Reshaping a minibinder for PilT, swap by swap

A tyrosine sits on a loop just past the end of a helix in the twitching motility protein PilT from Eubacteriales. Its ring marks one end of a site that runs back along the helix, over small and hydrophobic side chains, to a loop carrying a proline. The starting design, a 76-residue minibinder, lays two helices across this surface.

Target sequence: MIKLIAGPKGTGKTAKLVDDINAVAATDSNVVCLERGNRLDQLLKPTVRLVNMKEYPIEGFDQVLAFICGICSKDYDLTHIYVDAICKVANNYDPEGLGAFLLKLDAFLKDTPVTATILYSGEIDSLPEEARKFA

Starting binder: SDELIDALIEIAFALVLFLAAFNRERREERERRGRGPSEADEAIRSFTNPLISALTDILIDLYPARLALEREARRQ

Here is the predicted structure of the unmutated complex.
């Protein structure tokens, strides 16, 4: 299952994301969070696996999708994936590319127990119509 | 078999990382030389991008099958 958190910067989305991650991490869960950088390091519970995408050669939505598939394939106990600022993580800001990514990620996760929450620093109306349903 | 599926997943993921690293190195070399993408760079990306996409599609097909087998084995 995918959840999309969309909206302009400065609307408290990152704080809400951090609160949600930490609340989930306090349960019987297995949580991975992707970001580009280490901004969240001091904010998340130590049981959360925080991944700095700058340490990997991953660039673009297709490669981020492949990276997520790889994480899931190496950890069959995974329950939650979080991506802070998906366009920054992918280093790609094309809404069409993001829409295609969300549809593919949904197809990948739909028959799994994994929930993915994607933070997008943009308006929901900027996305292709078929991708807006995740918000 | 479980072992075959695991091997295919590992190979597909390793190839994605290899291709991504290759594309990053070519981009960094161009940036160090102060140049934009050449015709050769575009030709390489026209090959590697669909290949990464195809490898991702393979992972999408294999992962649910492998997850189902893993979950079944744990319940026995």
């Amino acid at each position: 299952m995918i959840k999309l958190i969309a909206g302009p910067k400065g609307t408290g989305k990152t704080a809400k994301l951090v609160d949600d991650i930490n609340a989930v991490a306090a349960t019987d869960s297995n949580v991975v969070c992707l970001e580009r950088g280490n901004r969240l390091d001091q904010l998340l519970k130590p049981t959360v696996r925080l991944v700095n995408m700058k340490e990997y050669p991953i660039e673009g939505f297709d490669q981020v999708l492949a990276f997520i598939c790889g994480i899931c394939s190496k950890d069959y106990d995974l329950t939650h994936i979080y991506v802070d600022a998906i366009c920054k993580v992918a280093n790609n800001y094309d809404p069409e590319g993001l829409g295609a990514f969300l549809l593919k990620l949904d197809a990948f996760l739909k028959d799994t127990p994994v929930t993915a929450t994607i933070l997008y620093s943009g308006e929901i109306d900027s996305l292709p119509e078929e991708a807006r349903k995740f918000a | 078999s479980d072992e075959l599926i695991d091997a295919l997943i590992e190979i597909a993921f390793a190839l994605v990382l290899f291709l991504a690293a290759f594309n990053r190195e070519r981009r960094e070399e161009r940036e160090r030389r102060g140049r934009g993408p050449s015709e050769a760079d575009e030709a390489i990306r026209s090959f590697t991008n669909p290949l990464i996409s195809a490898l991702t599609d393979i992972l999408i097909d294999l992962y649910p099958a492998r997850l189902a087998l893993e979950r079944e084995a744990r319940r026995q």

All structures and binding outcomes here are computed, and none has been checked by experiment.

The tyrosine is the target's Y76, which the binder's second helix meets along with the target's F108. The first helix stretches from the target's K74 to its P57. Each trial changes the parent sequence, meaning the best design so far, and is judged against it.

Trial 1 makes three swaps in the first helix, E10D, A20M and R24Q, and the variant is predicted to bind worse. In the parent sequence, E10 forms a salt bridge with the target's K74, while A20 and R24 rest against the target's P57. The variant has no reliable placement on PilT, so its contacts cannot show which swap is responsible.

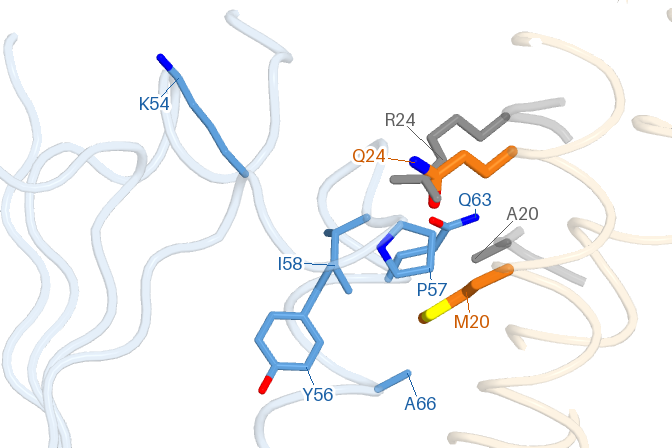
A20M and R24Q near the target's P57, I58 and Q63, with old side chains in gray, new ones in orange and target residues in blue. Here and below, any dashes link polar atoms that lie close in one sampled model; a bond that most other predictions lack is treated as absent in the text.

Trial 2 tries A21F, which underperforms in silico. This first-helix alanine touches the target's P57, and with phenylalanine in its place the binder's position becomes uncertain. A spot that fits a methyl group may have no room for a ring.

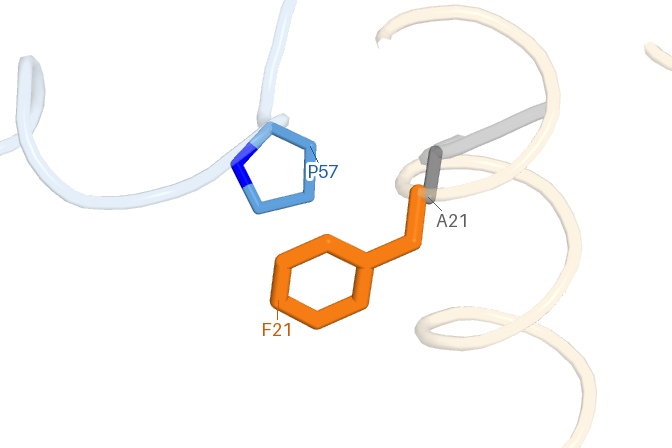
A21F beside the target's P57.

Trial 3 moves to the second helix with I60T, and the modelled interaction gets stronger. Isoleucine lies against the target's L65 and F108, whereas threonine keeps only F108. The binder's L59 also leaves the target's C69, and its R24 comes near the like-charged R36 of the target. These contacts do not explain the gain, though a smaller, more polar side chain may sit more comfortably here. I60T is carried forward.

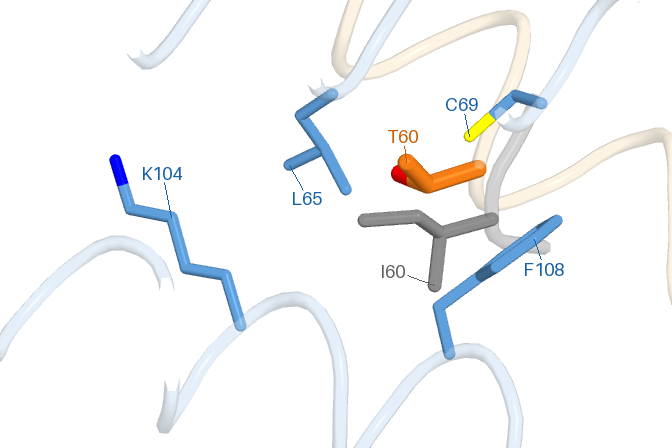
I60T with the target's L65, C69 and F108.

Trial 4, S46A, leaves predicted binding about the same. Neither serine nor alanine makes lasting contact with PilT from this second-helix position, so losing the hydroxyl probably matters little. The serine stays.

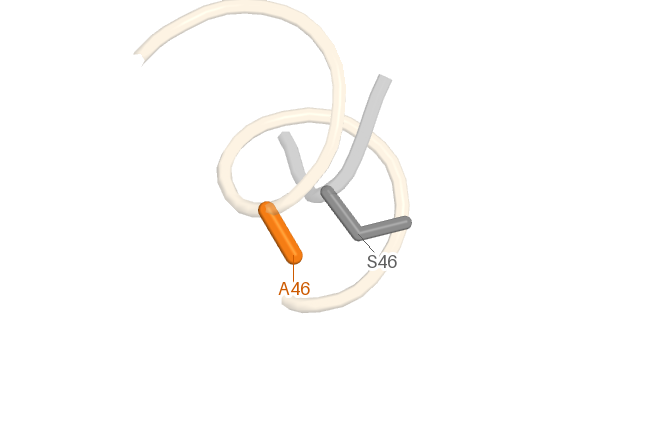
S46A, with no target residue near enough to draw.

Trial 5 pairs A20M with A73R and outperforms the parent sequence in silico. Where alanine touches the target's P57, the longer, flexible methionine reaches its I58 and Q63. Along the first helix, L17 shifts from the target's I58 to F67, I9 and E10 settle against the target's K74, and A21 loses touch with the proline. Binder position 73 has no stable contact before or after, making methionine the likelier contributor, although the pairing cannot prove it. Both swaps are kept.

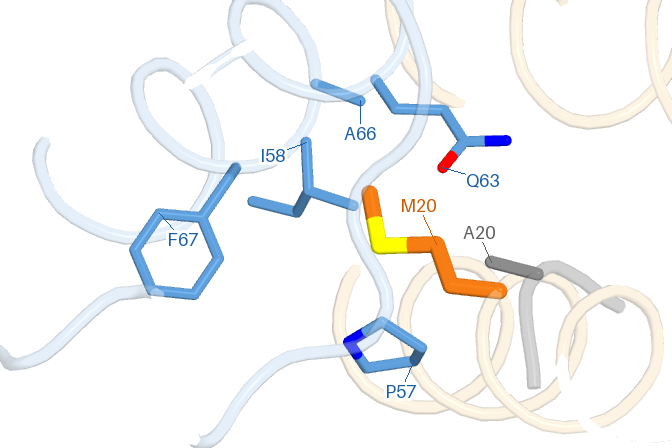
A20M among the target's P57, I58 and Q63.

Trial 6 applies E10D and R24Q, and the design is predicted to bind better. The shorter aspartate keeps the salt bridge to the target's K74 while giving up the packing against it. Glutamine stays on the target's P57 without arginine's charge, and the binder's R71 gains a hydrogen bond to the backbone of the target's D111. Both swaps join the parent sequence, which now holds everything tried in trial 1. Their effect seems to depend on the background, which has since acquired I60T and A73R.

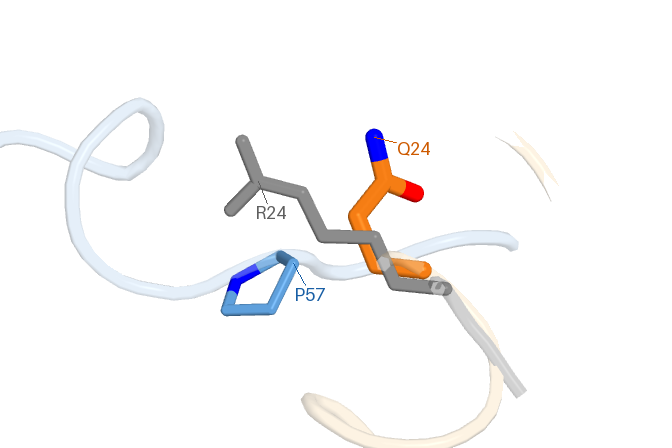
R24Q next to the target's P57.

With R66G and R71L in trial 7, the modelled interaction gets much weaker. The binder's R66 lies against the target's Y76, which glycine hardly reaches, and leucine cannot supply the side-chain hydrogen bond to the target's D111. Other contacts fall away too, including the binder's L67 against the target's P113. Glycine may also loosen the second helix, but the costs of the two swaps cannot be separated. Neither is kept.

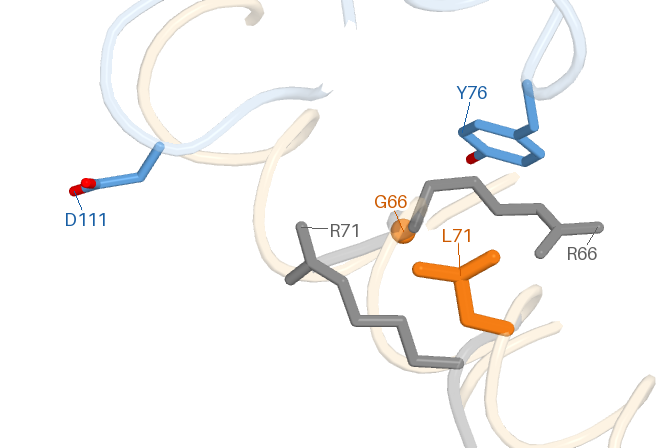
R66G and R71L with the target's Y76 and D111.

Trial 8 introduces R33E and P64K, a combination that outperforms its parent sequence in silico. Binder position 33 makes no lasting contact with either side chain. Nor does the proline at 64, but its replacement lysine donates hydrogen bonds to the backbone of the target's F108 and K110. The binder's M20, T56 and L59 also pick up the target's P57, C69 and S73, respectively. Lysine's amino group suits exposed carbonyls, and removing a proline may steady the second helix, so P64K is the plausible but unconfirmed cause. Both swaps go forward.

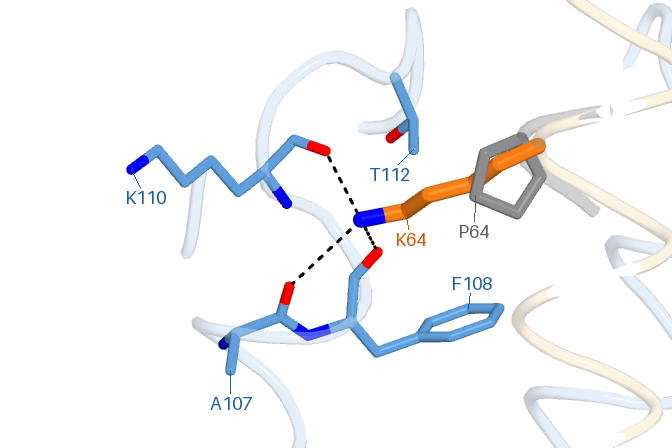
P64K near the target's A107, F108, K110 and T112.

In trial 9, E25R leaves the modelled interaction essentially unchanged. Neither charge engages PilT from this first-helix position. The binder's F13 adds a contact with the target's I71 to no evident benefit, and the parent sequence stands.

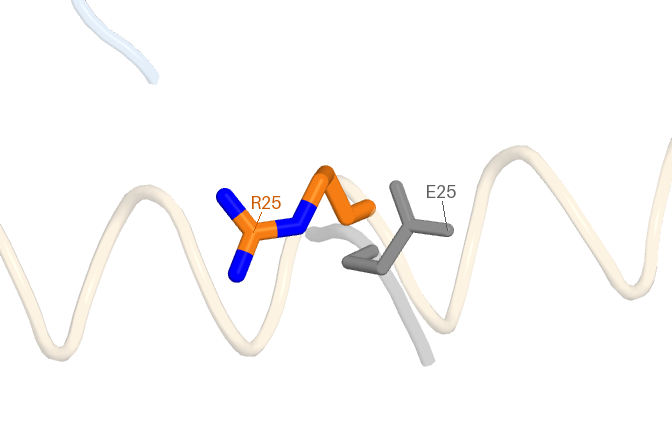
E25R, with no target residue within drawing range.

Trial 10 combines F13Q and R45K and is predicted to bind far worse. The binder's F13 lies over the target's F67, G70 and K74, while its R45 has no regular partner. The variant finds no dependable pose. A glycine leaves a hollow on a helix that a flat ring can cover, and polar glutamine is probably a poor substitute, though R45K may share the blame.

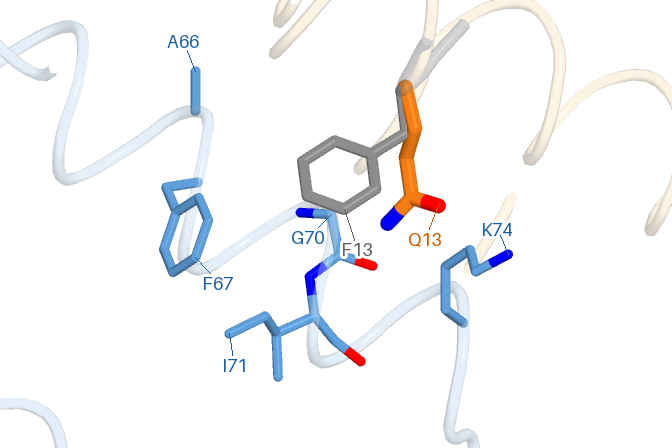
F13Q, overlaid on the earlier design's pose, with the target's F67, G70 and K74.

Trial 11 tests K64L and R66F, which underperform by a wide margin in silico. Leucine cannot reproduce lysine's hydrogen bonds to the target backbone at F108 and K110, and phenylalanine puts a rigid ring where a flexible arginine meets the target's Y76. Either change could be costly, but the complex is too uncertain to reveal new contacts.

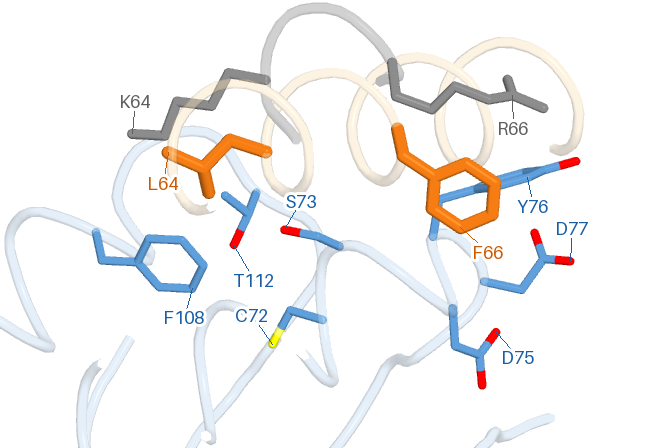
K64L and R66F, placed on the earlier design's pose, near the target's Y76, F108 and T112.

Trial 12 makes F13Y and R45K, and the modelled interaction gets weaker. Tyrosine preserves the ring's contacts with the target's F67, G70 and K74, and the binder's K45 remains unengaged. The drop is smaller than in trial 10, which shares R45K, so an aromatic ring appears to suit position 13 better than glutamine. The remaining cost could come from the added hydroxyl or from the lysine. The parent sequence is retained.

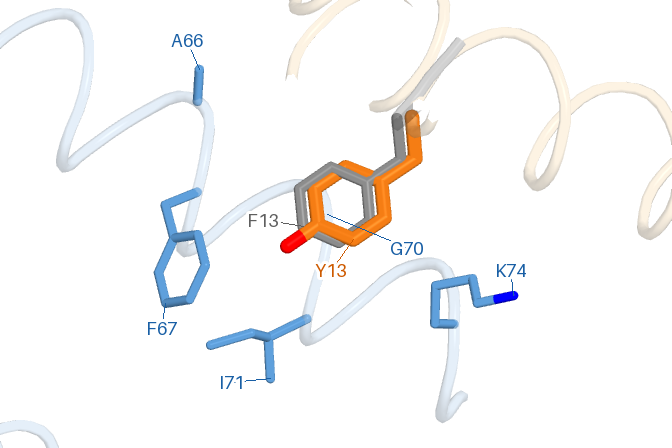
F13Y against the target's F67, G70 and K74.

Trial 13 brings D57E and Y63L to the second helix, and the result is predicted to bind much worse. The binder's D57 has no persistent contact, but its Y63 nestles among the target's C72, S73, Y76, F108 and T112. The variant cannot be placed with confidence. Leucine probably lacks the reach and flat face to fill that pocket, although it is not tested alone.

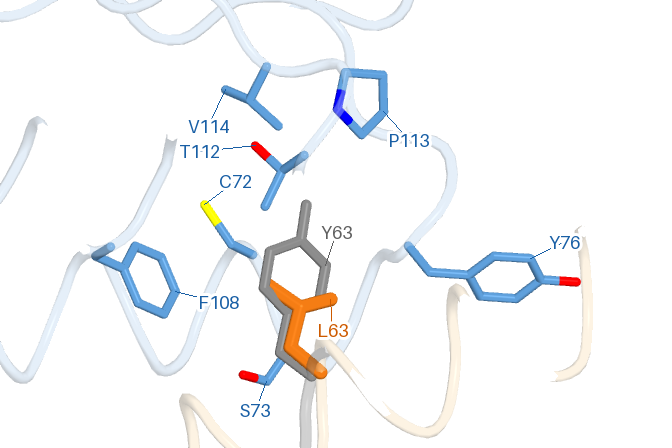
Y63L amid the target's C72, S73, Y76, F108 and T112.

Trial 14 is the single swap T60V, and it underperforms in silico. Valine has nearly threonine's shape, with a methyl in place of the hydroxyl. It keeps the target's F108 and even adds C69, so extra contact is no guarantee of improvement. Together with trial 3, this suggests that the position prefers some polarity. Threonine stays.

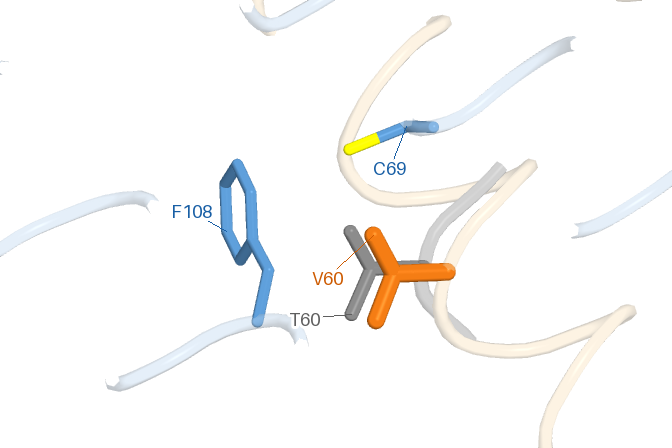
T60V beside the target's C69 and F108.

In trial 15, D10W, T56Y and E70G make the modelled interaction far weaker. They remove the acid that pairs with the target's K74, put a large ring where threonine fits against the target's L65, A66 and C69, and delete a side chain that touches the target's Y76. Each is a plausible liability, and no trustworthy pose emerges to distinguish them.

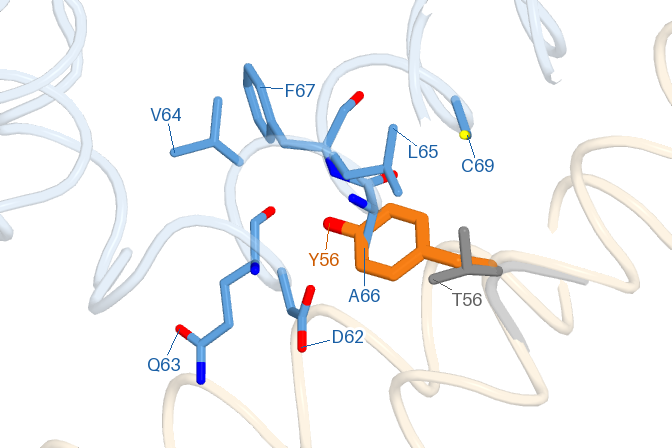
T56Y, superimposed on the earlier design's pose, with the target's L65, A66 and C69.

Trial 16 combines N23L, N49Q and T60S, and this design is predicted to bind better. Binder position 23 only grazes the target's Q63 before and after. At 49, glutamine is one carbon longer than asparagine and forms a new hydrogen bond to that same Q63. Serine keeps both a hydroxyl and the contact with the target's F108, and the binder's A21 returns to the target's P57. The hydrogen bond is an appealing explanation, but the credit belongs to the group, and all three are adopted.

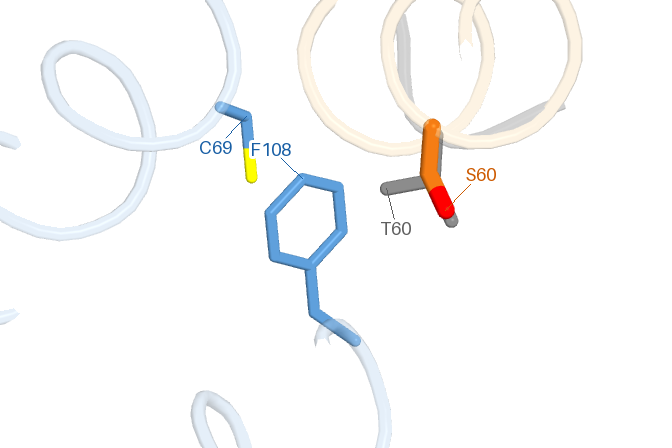
T60S with the target's C69 and F108.

Trial 17 changes the first helix with F13V, L17K and M20L, and it falls far short of the parent sequence in silico. Valine keeps the target's K74 but loses its F67 and G70. Lysine gives up leucine's contact with the target's F67, and leucine at 20 holds the target's Q63 without reaching its P57 or I58. The binder's Q49 also loses its hydrogen bond. Shorter side chains and a new charge seem to strip the cover from a hydrophobic patch, and none of the swaps is kept.

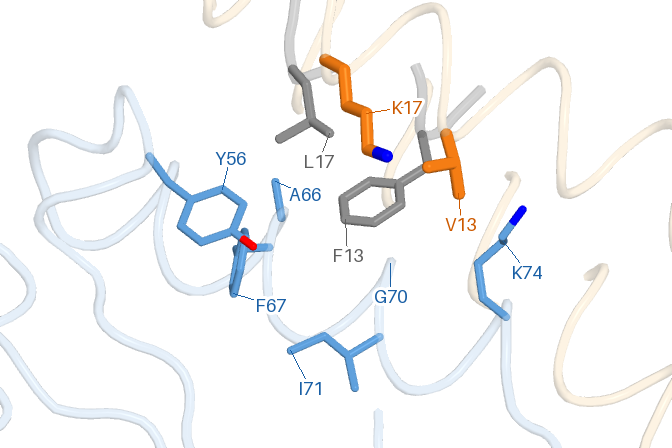
F13V and L17K near the target's F67, G70 and K74.

The best design is therefore the one from trial 16, which is predicted to bind far better than the start and has a confidently modelled interface. It carries E10D, A20M, N23L, R24Q, R33E, N49Q, I60S, P64K and A73R.

Final binder: SDELIDALIDIAFALVLFLMAFLQERREEREREGRGPSEADEAIRSFTQPLISALTDILSDLYKARLALERERRRQ

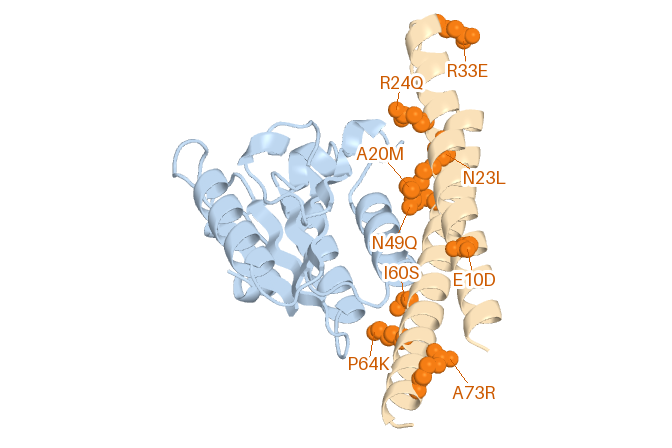
The whole final complex, with the target in pale blue, the binder in pale orange and side chains that differ from the start as orange spheres.

On the binder's first helix, the predictions favor hydrophobic cover: phenylalanine at 13 over the target's F67 and G70, leucine at 17 beside it, and a long methionine at 20 reaching the target's P57, I58 and Q63. Flanking these are an acid at 10 for the target's K74 and a small alanine at 21.

On the second helix, they favor tyrosine at 63 between the target's Y76 and F108, arginine at 66 against that same Y76, and a small hydroxyl-bearing residue at 60. Glutamine at 49 and lysine at 64 supply hydrogen bonds to the target's Q63 and to its backbone around F108.

The clearest things to avoid, each tested alone, are a bulky ring at binder position 21 and a branched hydrophobic side chain at 60. Less directly, the grouped swaps argue against losing the rings at 13 and 63, placing a charge at 17, crowding 56, or trimming the side chains that meet the target's Y76 down to glycine.